# A nanobody against a bacterial STAS/SEC14 domain-containing protein

Target sequence: MFEITQCGDNRIDMSFGGKLDSEEMKALLDEFVDKTKDVENGTMLYTIHEFDFPTLSAIGVELTRLPELFRHTRKFKKVAVLAEQQWIRKISELEGMLFPGLDIKGFPPNDTENAEAWLTQ

Starting nanobody: QVQLVETGGGSVQAGDSLTLSCAASERTLGILIIGWYRQVPGKEREPVAALSTVTGRTNYADSVEGRFTISRDNAKNTMYLRMSSLKPEDTAVYYCAASPSPLSPLGFAYWGQGTQVTVSS

This is the structural model for those sequences.
């Protein structure tokens, strides 16, 4: 399952949980591109619920869309990741450091106030 | 479809070096991040190192900074983790993983089966 919300002021809220199949991955990618098309120097609150590895077919869908995803990912400067598992938060931060201009910070799911404060800095 | 195979694990003494290899079944078209993770039984997985295939940047967990080096050989479609000055605390199952983007809902969508590294004091 997933949810993407345009919150105005170049802010996107995104949530994700469970295992995605190829149809769900396609729908998510289409919605992500559509809702981020006008974003400039955006911020995102990204909530990861029940992480589960996707199907091989869902992976294939994402791989065909990578140039488009990269262009839309670059629209963001800060992403706050809410996740229960510390390893997910650490992975997200480490991945963000690999891309100039993108800052990713992880927070526990009950720490929304600090995540919001960080996003506005 | 991309398949990842880790090799190079084994048992060594503290202070020794060991190099892990991660071979992909085909060229990593569209994969943006390759990483190494490890898991001690009864603990969460933790990130060890990551490499962006687009920017060439690397990043390391604090616990391995200065001792481990991630690299790649584009001609062989292979990634490496050179581990030096190994400590008993580095004992774990090591996984190679690939991610299509830092904001991917898939996280690291491809994982190898893991290779055991055991470091005796």
């Amino acid at each position: 399952m997933f949810e993407i919300t345009q919150c105005g002021d170049n802010r996107i809220d995104m949530s994700f949980g469970g295992k995605l199949d190829s149809e769900e991955m396609k729908a998510l990618l289409d919605e992500f591109v559509d809702k981020t098309k006008d974003v400039e120097n955006g911020t995102m609150l990204y909530t990861i619920h029940e992480f589960d590895f996707p199907t091989l077919s869902a992976i294939g869908v994402e791989l065909t869309r990578l140039p488009e995803l990269f262009r839309h990912t670059r629209k963001f400067k800060k992403v706050a990741v809410l996740a229960e598992q510390q390893w997910i938060r650490k992975i997200s931060e480490l991945e963000g450091m690999l891309f100039p201009g993108l800052d990713i910070k992880g927070f526990p799911p009950n720490d929304t106030e600090n995540a919001e404060a960080w996003l506005t800095q | 479809q991309v398949q990842l195979v880790e090799t190079g694990g084994g048992s060594v003494q503290a202070g020794d070096s060991l190099t892990l290899s991660c071979a992909a079944s085909e060229r990593t078209l569209g994969i943006l991040i390759i990483g190494w993770y490890r898991q001690v039984p009864g603990k969460e997985r933790e990130p060890v190192a990551a490499l962006s295939t687009v920017t060439g940047r690397t990043n390391y967990a604090d616990s391995v900074e200065g001792r481990f080096t991630i690299s790649r050989d584009n001609a062989k479609n292979t990634m490496y983790l050179r581990m030096s000055s190994l400590k008993p605390e580095d004992t774990a199952v090591y996984y190679c993983a690939a991610s299509p983007s830092p904001l991917s809902p898939l996280g690291f969508a491809y994982w190898g089966q893991g290779t055991q590294v055991t470091v005796s004091s």

The site on this STAS/SEC14 protein is largely hydrophobic. The nanobody's CDR1 and CDR2 loops begin near target Phe70 and the stretch from Leu94 to Pro100, while CDR3 reaches toward target Met25, Thr73 and Val79. Residues are numbered sequentially along each chain, not by an antibody scheme.

Nothing here has been assayed: all structures and effects on binding are a model's predictions. Each trial mutates the parent, meaning the best design so far.

## CDR3 and its neighbors

Binder Leu103, in CDR3, touches target Thr73 and Val79. Would L103F leave binding unaffected?

No, predicted binding rises, and this becomes the parent. The pose shifts, and the ring keeps those partners while adding target Phe32, Met44, Phe76, Leu102 and Ile104. It probably fills a hydrophobic pocket that leucine only partly occupies.

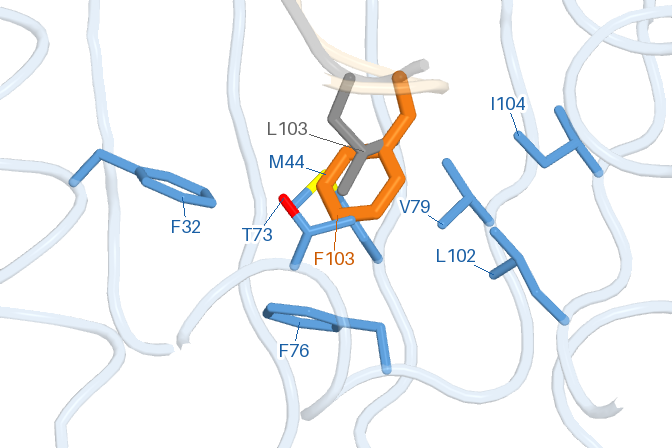
L103F among target Met44, Thr73, Phe76, Val79 and Ile104, with the old side chain gray, the new one orange and target residues blue. Throughout, dashed lines are the polar contacts of just the one model drawn; the text counts only contacts that most of the models share.

In the binder, Arg57 of CDR2 lies against target Leu98 and Pro100. In CDR3, Pro105 meets target Met14, and Tyr110 touches target Val61 and hydrogen-bonds to its backbone. Does the binder attach better after R57T, P105Y and Y110W?

No, it is predicted to attach far less well, and the parent stays. The model cannot place the variant reliably. Bulkier CDR3 side chains may crowd the site, but no single mutation can be blamed.

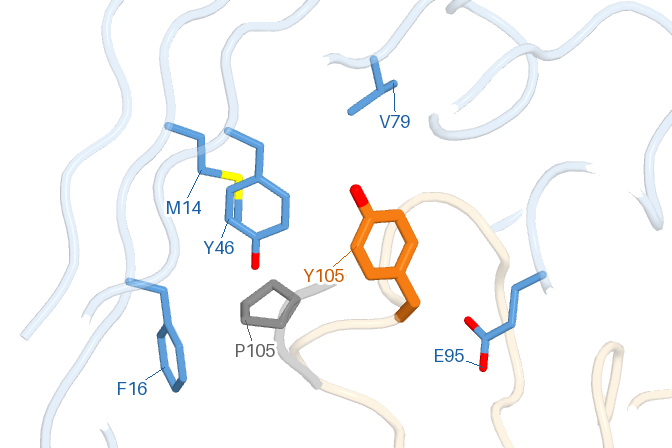
P105Y overlaid on the parent's pose, near target Met14, Phe16 and Tyr46.

Binder Ala50 touches target Leu94, binder Thr55 meets target Pro100 and hydrogen-bonds to the Leu98 backbone, and binder Leu106 contacts target Met25. Do A50G, T55S and L106I together hurt binding?

Yes, predicted binding suffers greatly, so they are dropped. No dependable pose emerges. Trimming the CDR2 side chains and moving a branch in CDR3 could each loosen the fit, but their effects cannot be separated.

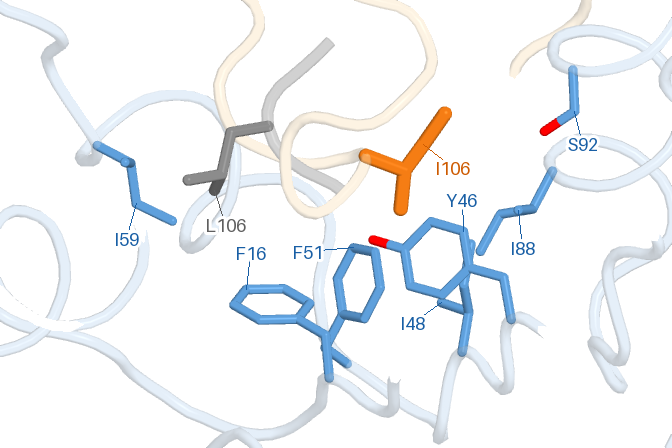
L106I overlaid on the parent's pose, near target Phe16, Tyr46, Ile48 and Ile59.

Binder Phe103 occupies its pocket, while binder Thr58 only grazes target Leu98, and binder Ala109 brushes target Ile59 and Val61. Would T58G, F103R and A109P leave binding unchanged?

No, computed binding drops sharply, and the parent stands. The pose is uncertain. Burying arginine's charge among hydrophobic residues is a plausible cause, though glycine and proline could also disturb the backbone.

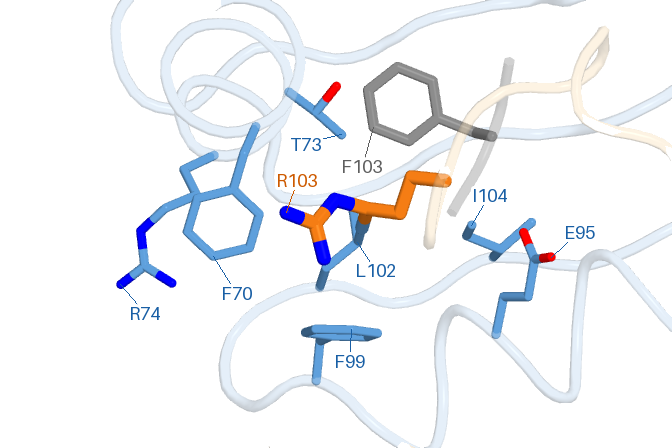
F103R with target Phe70, Thr73, Arg74, Glu95 and Leu102.

Binder Thr55, in CDR2, hydrogen-bonds to the backbone of target Leu98 and touches target Pro100. Does T55N make the binder attach better?

No, it is predicted to attach about as before, and the parent is kept. Asparagine loses the Pro100 contact but preserves the hydrogen bond, which may be what matters here. Some CDR3 contacts also rearrange, with no net benefit.

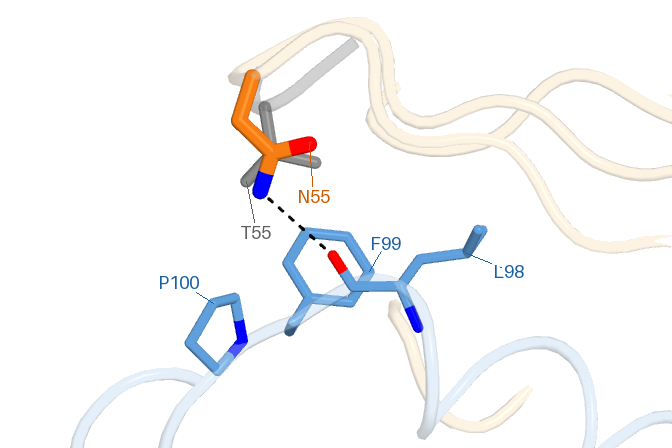
T55N beside target Leu98, Phe99 and Pro100.

Binder Pro102, in CDR3, nestles against target Thr73, Glu95, Phe99 and Leu102. Does P102I hurt binding?

Yes, predicted binding suffers badly, and the mutation is discarded. The model finds no convincing arrangement. Isoleucine is hydrophobic too, so the site may depend on proline's compact shape or its restraint of the loop.

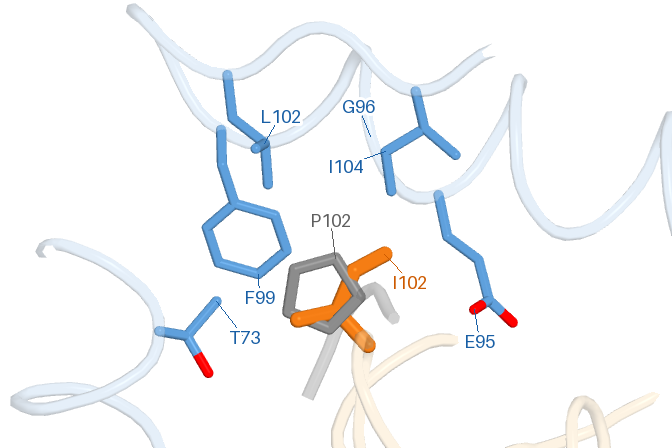
P102I among target Thr73, Glu95, Phe99 and Leu102.

## CDR1 and CDR2

Binder Leu32, in CDR1, rests on target Phe70. Is binding indifferent to L32Y?

No, modelled binding rises, making this the new parent. Tyrosine keeps Phe70 and also reaches target Pro67, and its broad ring may cover this exposed patch better. Elsewhere, binder Arg57 gains a hydrogen bond to the target Met97 backbone, while binder Tyr37 and Ser101 lose theirs to target Glu95 and Thr73.

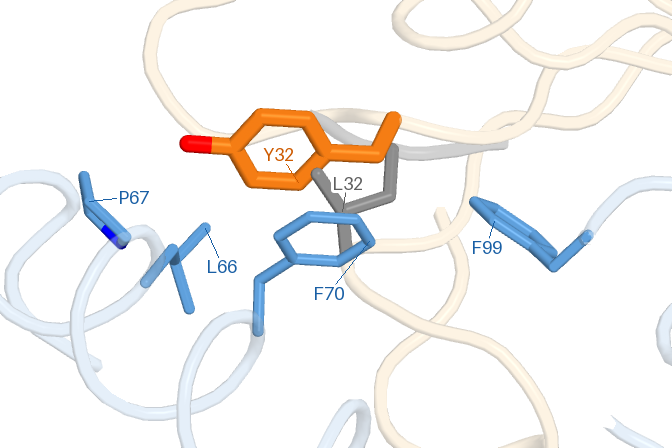
L32Y with target Leu66, Pro67, Phe70 and Phe99.

Binder Leu29 and Gly30 skim target Leu66, with Gly30 also near target Pro67. Binder Arg57 has its bond to Met97 and lies against target Leu98 and Pro100. Do L29Y, G30F and R57F improve attachment?

No, predicted attachment is far weaker, so the parent remains. No trustworthy pose is found. Phenylalanine cannot make arginine's side-chain hydrogen bonds, and new rings may distort CDR1, but neither explanation is tested alone.

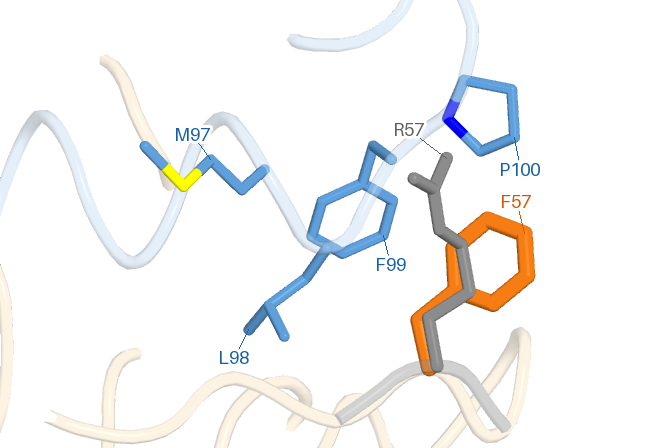
R57F overlaid on the parent's pose, beside target Met97, Leu98, Phe99 and Pro100.

Binder Ile33, in CDR1, contacts target Glu95, Leu98 and Phe99. Does I33T harm binding?

Yes, computed binding suffers, and isoleucine stays. Threonine retains only Glu95. Being smaller and more polar, it probably leaves Leu98 and Phe99 poorly covered.

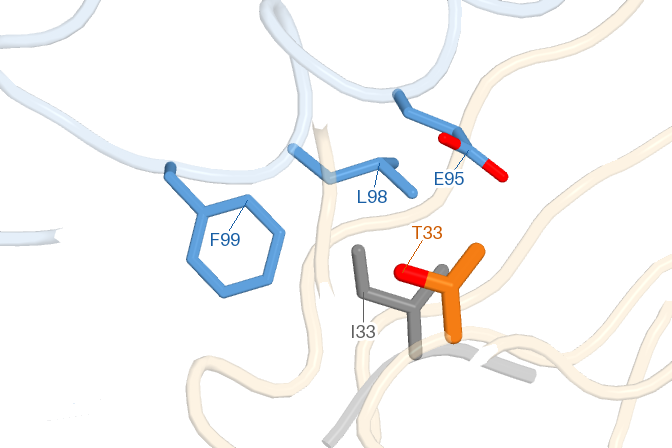
I33T beside target Glu95, Leu98 and Phe99.

In the binder's CDR2, Ala50 touches target Leu94, Val54 touches target Phe70, and Thr55 bonds to the target Leu98 backbone while meeting Phe99 and Pro100. Would A50M, V54Y and T55N leave binding unaffected?

No, predicted binding rises, and all three enter the parent. Met50 spans target Ile91, Leu94, Glu95 and Leu98, Tyr54 contacts both Phe70 and Phe99, and Asn55 keeps only the hydrogen bond. Since T55N alone was neutral earlier, fuller hydrophobic coverage at 50, 54 or both is the likelier explanation.

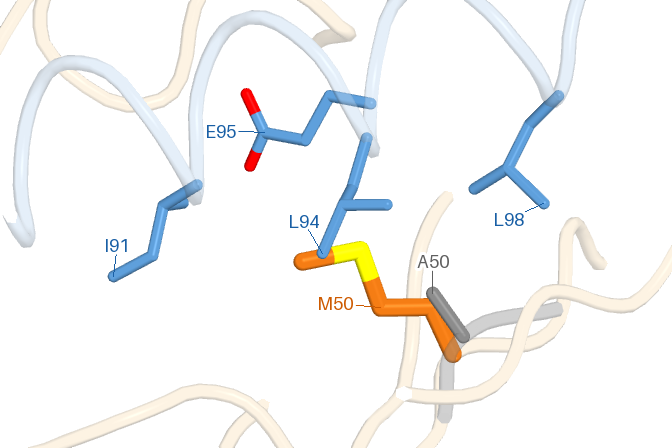
A50M against target Ile91, Leu94, Glu95 and Leu98.

## Around target Phe70 and the adjoining surfaces

Binder Pro102 now sits against target Phe70, Phe99 and Leu102. Does the binder attach better with P102R?

No, it is expected to attach far less well, and proline stays. The variant has no reliable pose. Charge is a poor match for these neighbors, but isoleucine also fares badly here, so losing proline's shape or rigidity is the more general explanation.

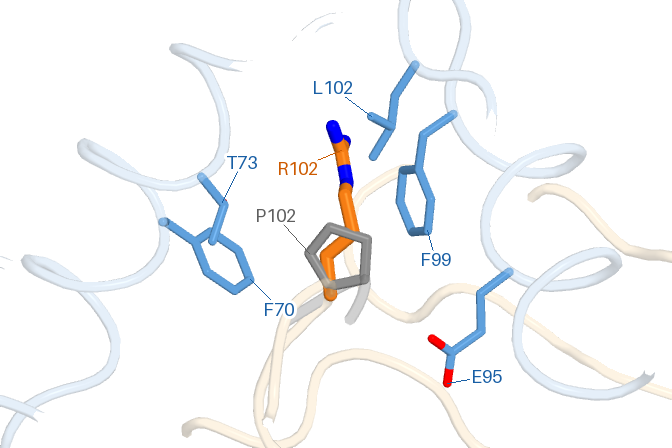
P102R with target Phe70, Thr73, Glu95, Phe99 and Leu102.

Binder Tyr32 lies against target Phe70 in the current parent. Does Y32R hurt binding?

Yes, predicted binding suffers severely, and the parent is unchanged. The model cannot settle on a pose. Arginine can stack on aromatic rings, but this patch seems to prefer an uncharged partner such as leucine or tyrosine.

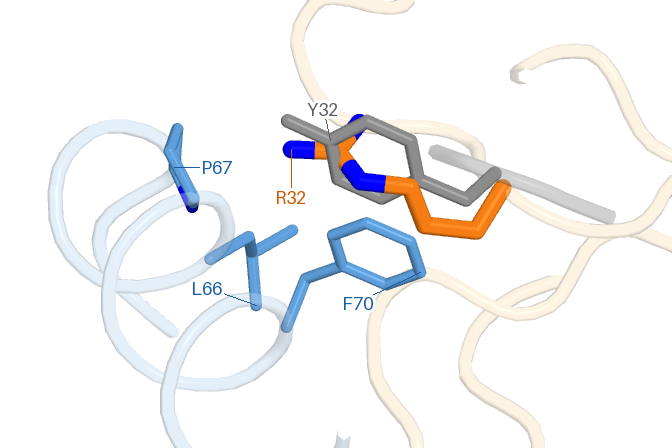
Y32R overlaid on the parent's pose, near target Leu66, Pro67 and Phe70.

Binder Glu26, in CDR1, makes only glancing contact with target Leu63. Would E26L leave binding as it is?

Yes, it is essentially unaffected in the model, so the mutation is not adopted. Leucine is just as marginal, and binder Tyr110 loses its contact with Leu63. The position is probably too peripheral for added hydrophobicity to help.

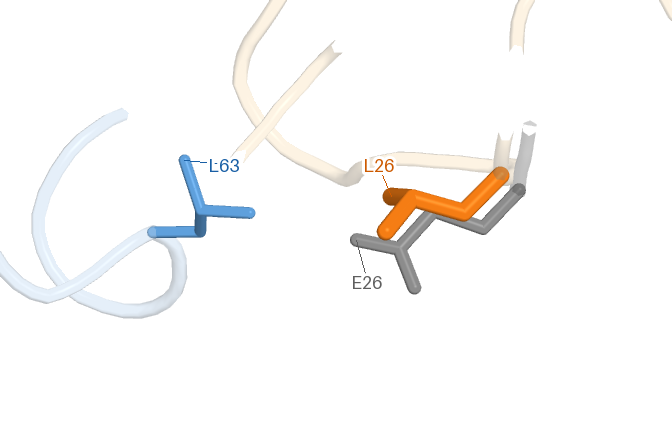
E26L near target Leu63.

Binder Tyr32 touches target Phe70, binder Asn55 bonds to the target Leu98 backbone, and binder Phe103 fills the pocket around target Met44, Phe76 and Val79. Is attachment better after Y32F, N55D and F103L?

No, it is predicted to be much poorer, and the set is dropped. No credible pose results. Leucine at 103 already ranks below phenylalanine, but the lost hydroxyl at 32 may contribute, as may aspartate's charge and its inability to donate a side-chain hydrogen bond.

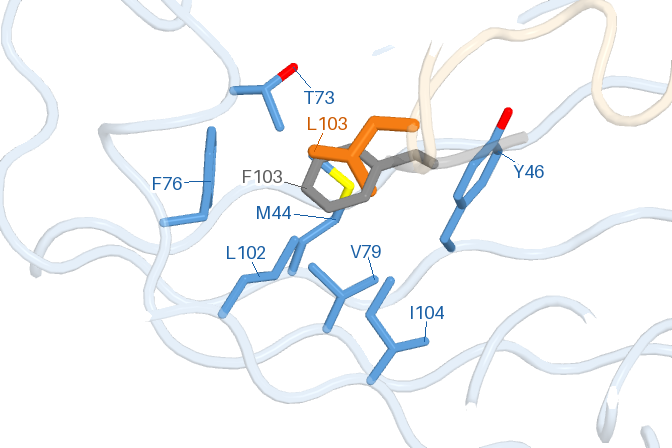
F103L among target Met44, Tyr46, Thr73, Phe76 and Val79.

Binder Tyr32 and Tyr54 share target Phe70, Tyr54 also meets target Phe99, and binder Phe103 holds the pocket. Do Y32L, Y54V and F103L, which restore the starting residues, hurt binding?

Yes, computed binding suffers greatly, and the parent is retained. Binder Leu32 touches Phe70 and Phe99, Val54 loses Phe70, and Leu103 keeps only target Thr73 and Val79. The rings appear valuable as a group, though this trial cannot apportion the loss.

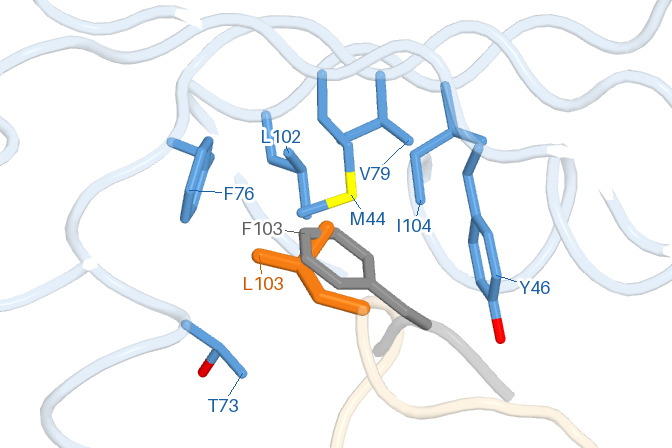
F103L with target Thr73, Phe76, Val79, Leu102 and Ile104.

Binder Met50 lies along target Ile91, Leu94, Glu95 and Leu98. Would M50L leave binding unaffected?

Yes, predicted binding is essentially the same, and methionine is kept. Leucine loses Ile91 but holds the rest, suggesting that either hydrophobic side chain covers this helix adequately.

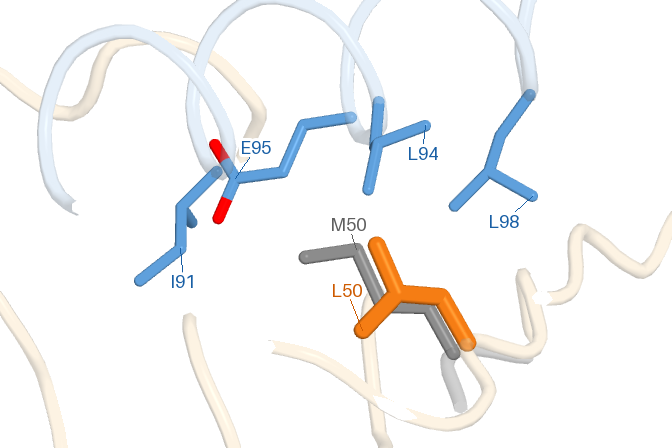
M50L against target Ile91, Leu94, Glu95 and Leu98.

## The interface as a whole

The best design carries L32Y, A50M, V54Y, T55N and L103F. It is predicted to bind far better than the start, with a confidently modelled interface.

Final nanobody: QVQLVETGGGSVQAGDSLTLSCAASERTLGIYIIGWYRQVPGKEREPVAMLSTYNGRTNYADSVEGRFTISRDNAKNTMYLRMSSLKPEDTAVYYCAASPSPFSPLGFAYWGQGTQVTVSS

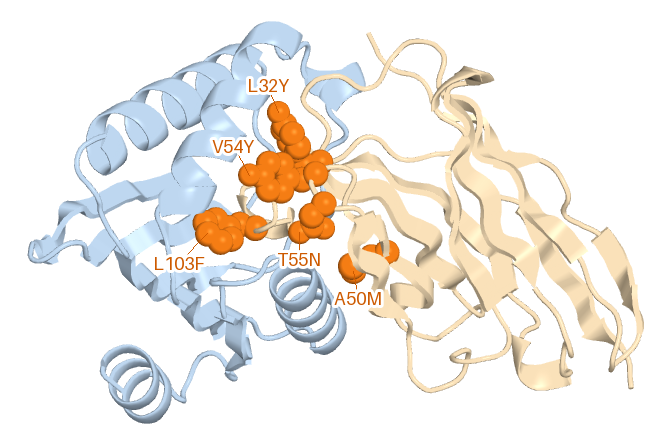
The final complex, with the target pale blue, the binder pale orange and side chains that differ from the start as orange spheres.

The predictions favor broad hydrophobic coverage. Binder position 103 wants phenylalanine in the pocket lined by target Met44, Phe76, Val79 and Ile104, with proline kept next door at 102. Around target Phe70 and Phe99, they favor tyrosine at binder 32 and isoleucine at 33. Tyrosine at 54 also fits, though its benefit is never isolated.

Along the target helix bearing Leu94 and Leu98, methionine or leucine serves at binder 50. At 55, threonine or asparagine can supply the hydrogen bond to the Leu98 backbone. Binder framework residues Tyr37, Glu44, Pro47 and Trp111 also meet the target but remain untested.

The predictions argue against replacing binder Pro102, putting arginine at 32, making 33 smaller and polar, or giving up the rings at 32, 54 and 103 together. Charge at 55 or 103 and replacement of Arg57 appear only in unfavorable combinations, so those warnings are less certain. Extra hydrophobicity at peripheral position 26 brings no predicted gain.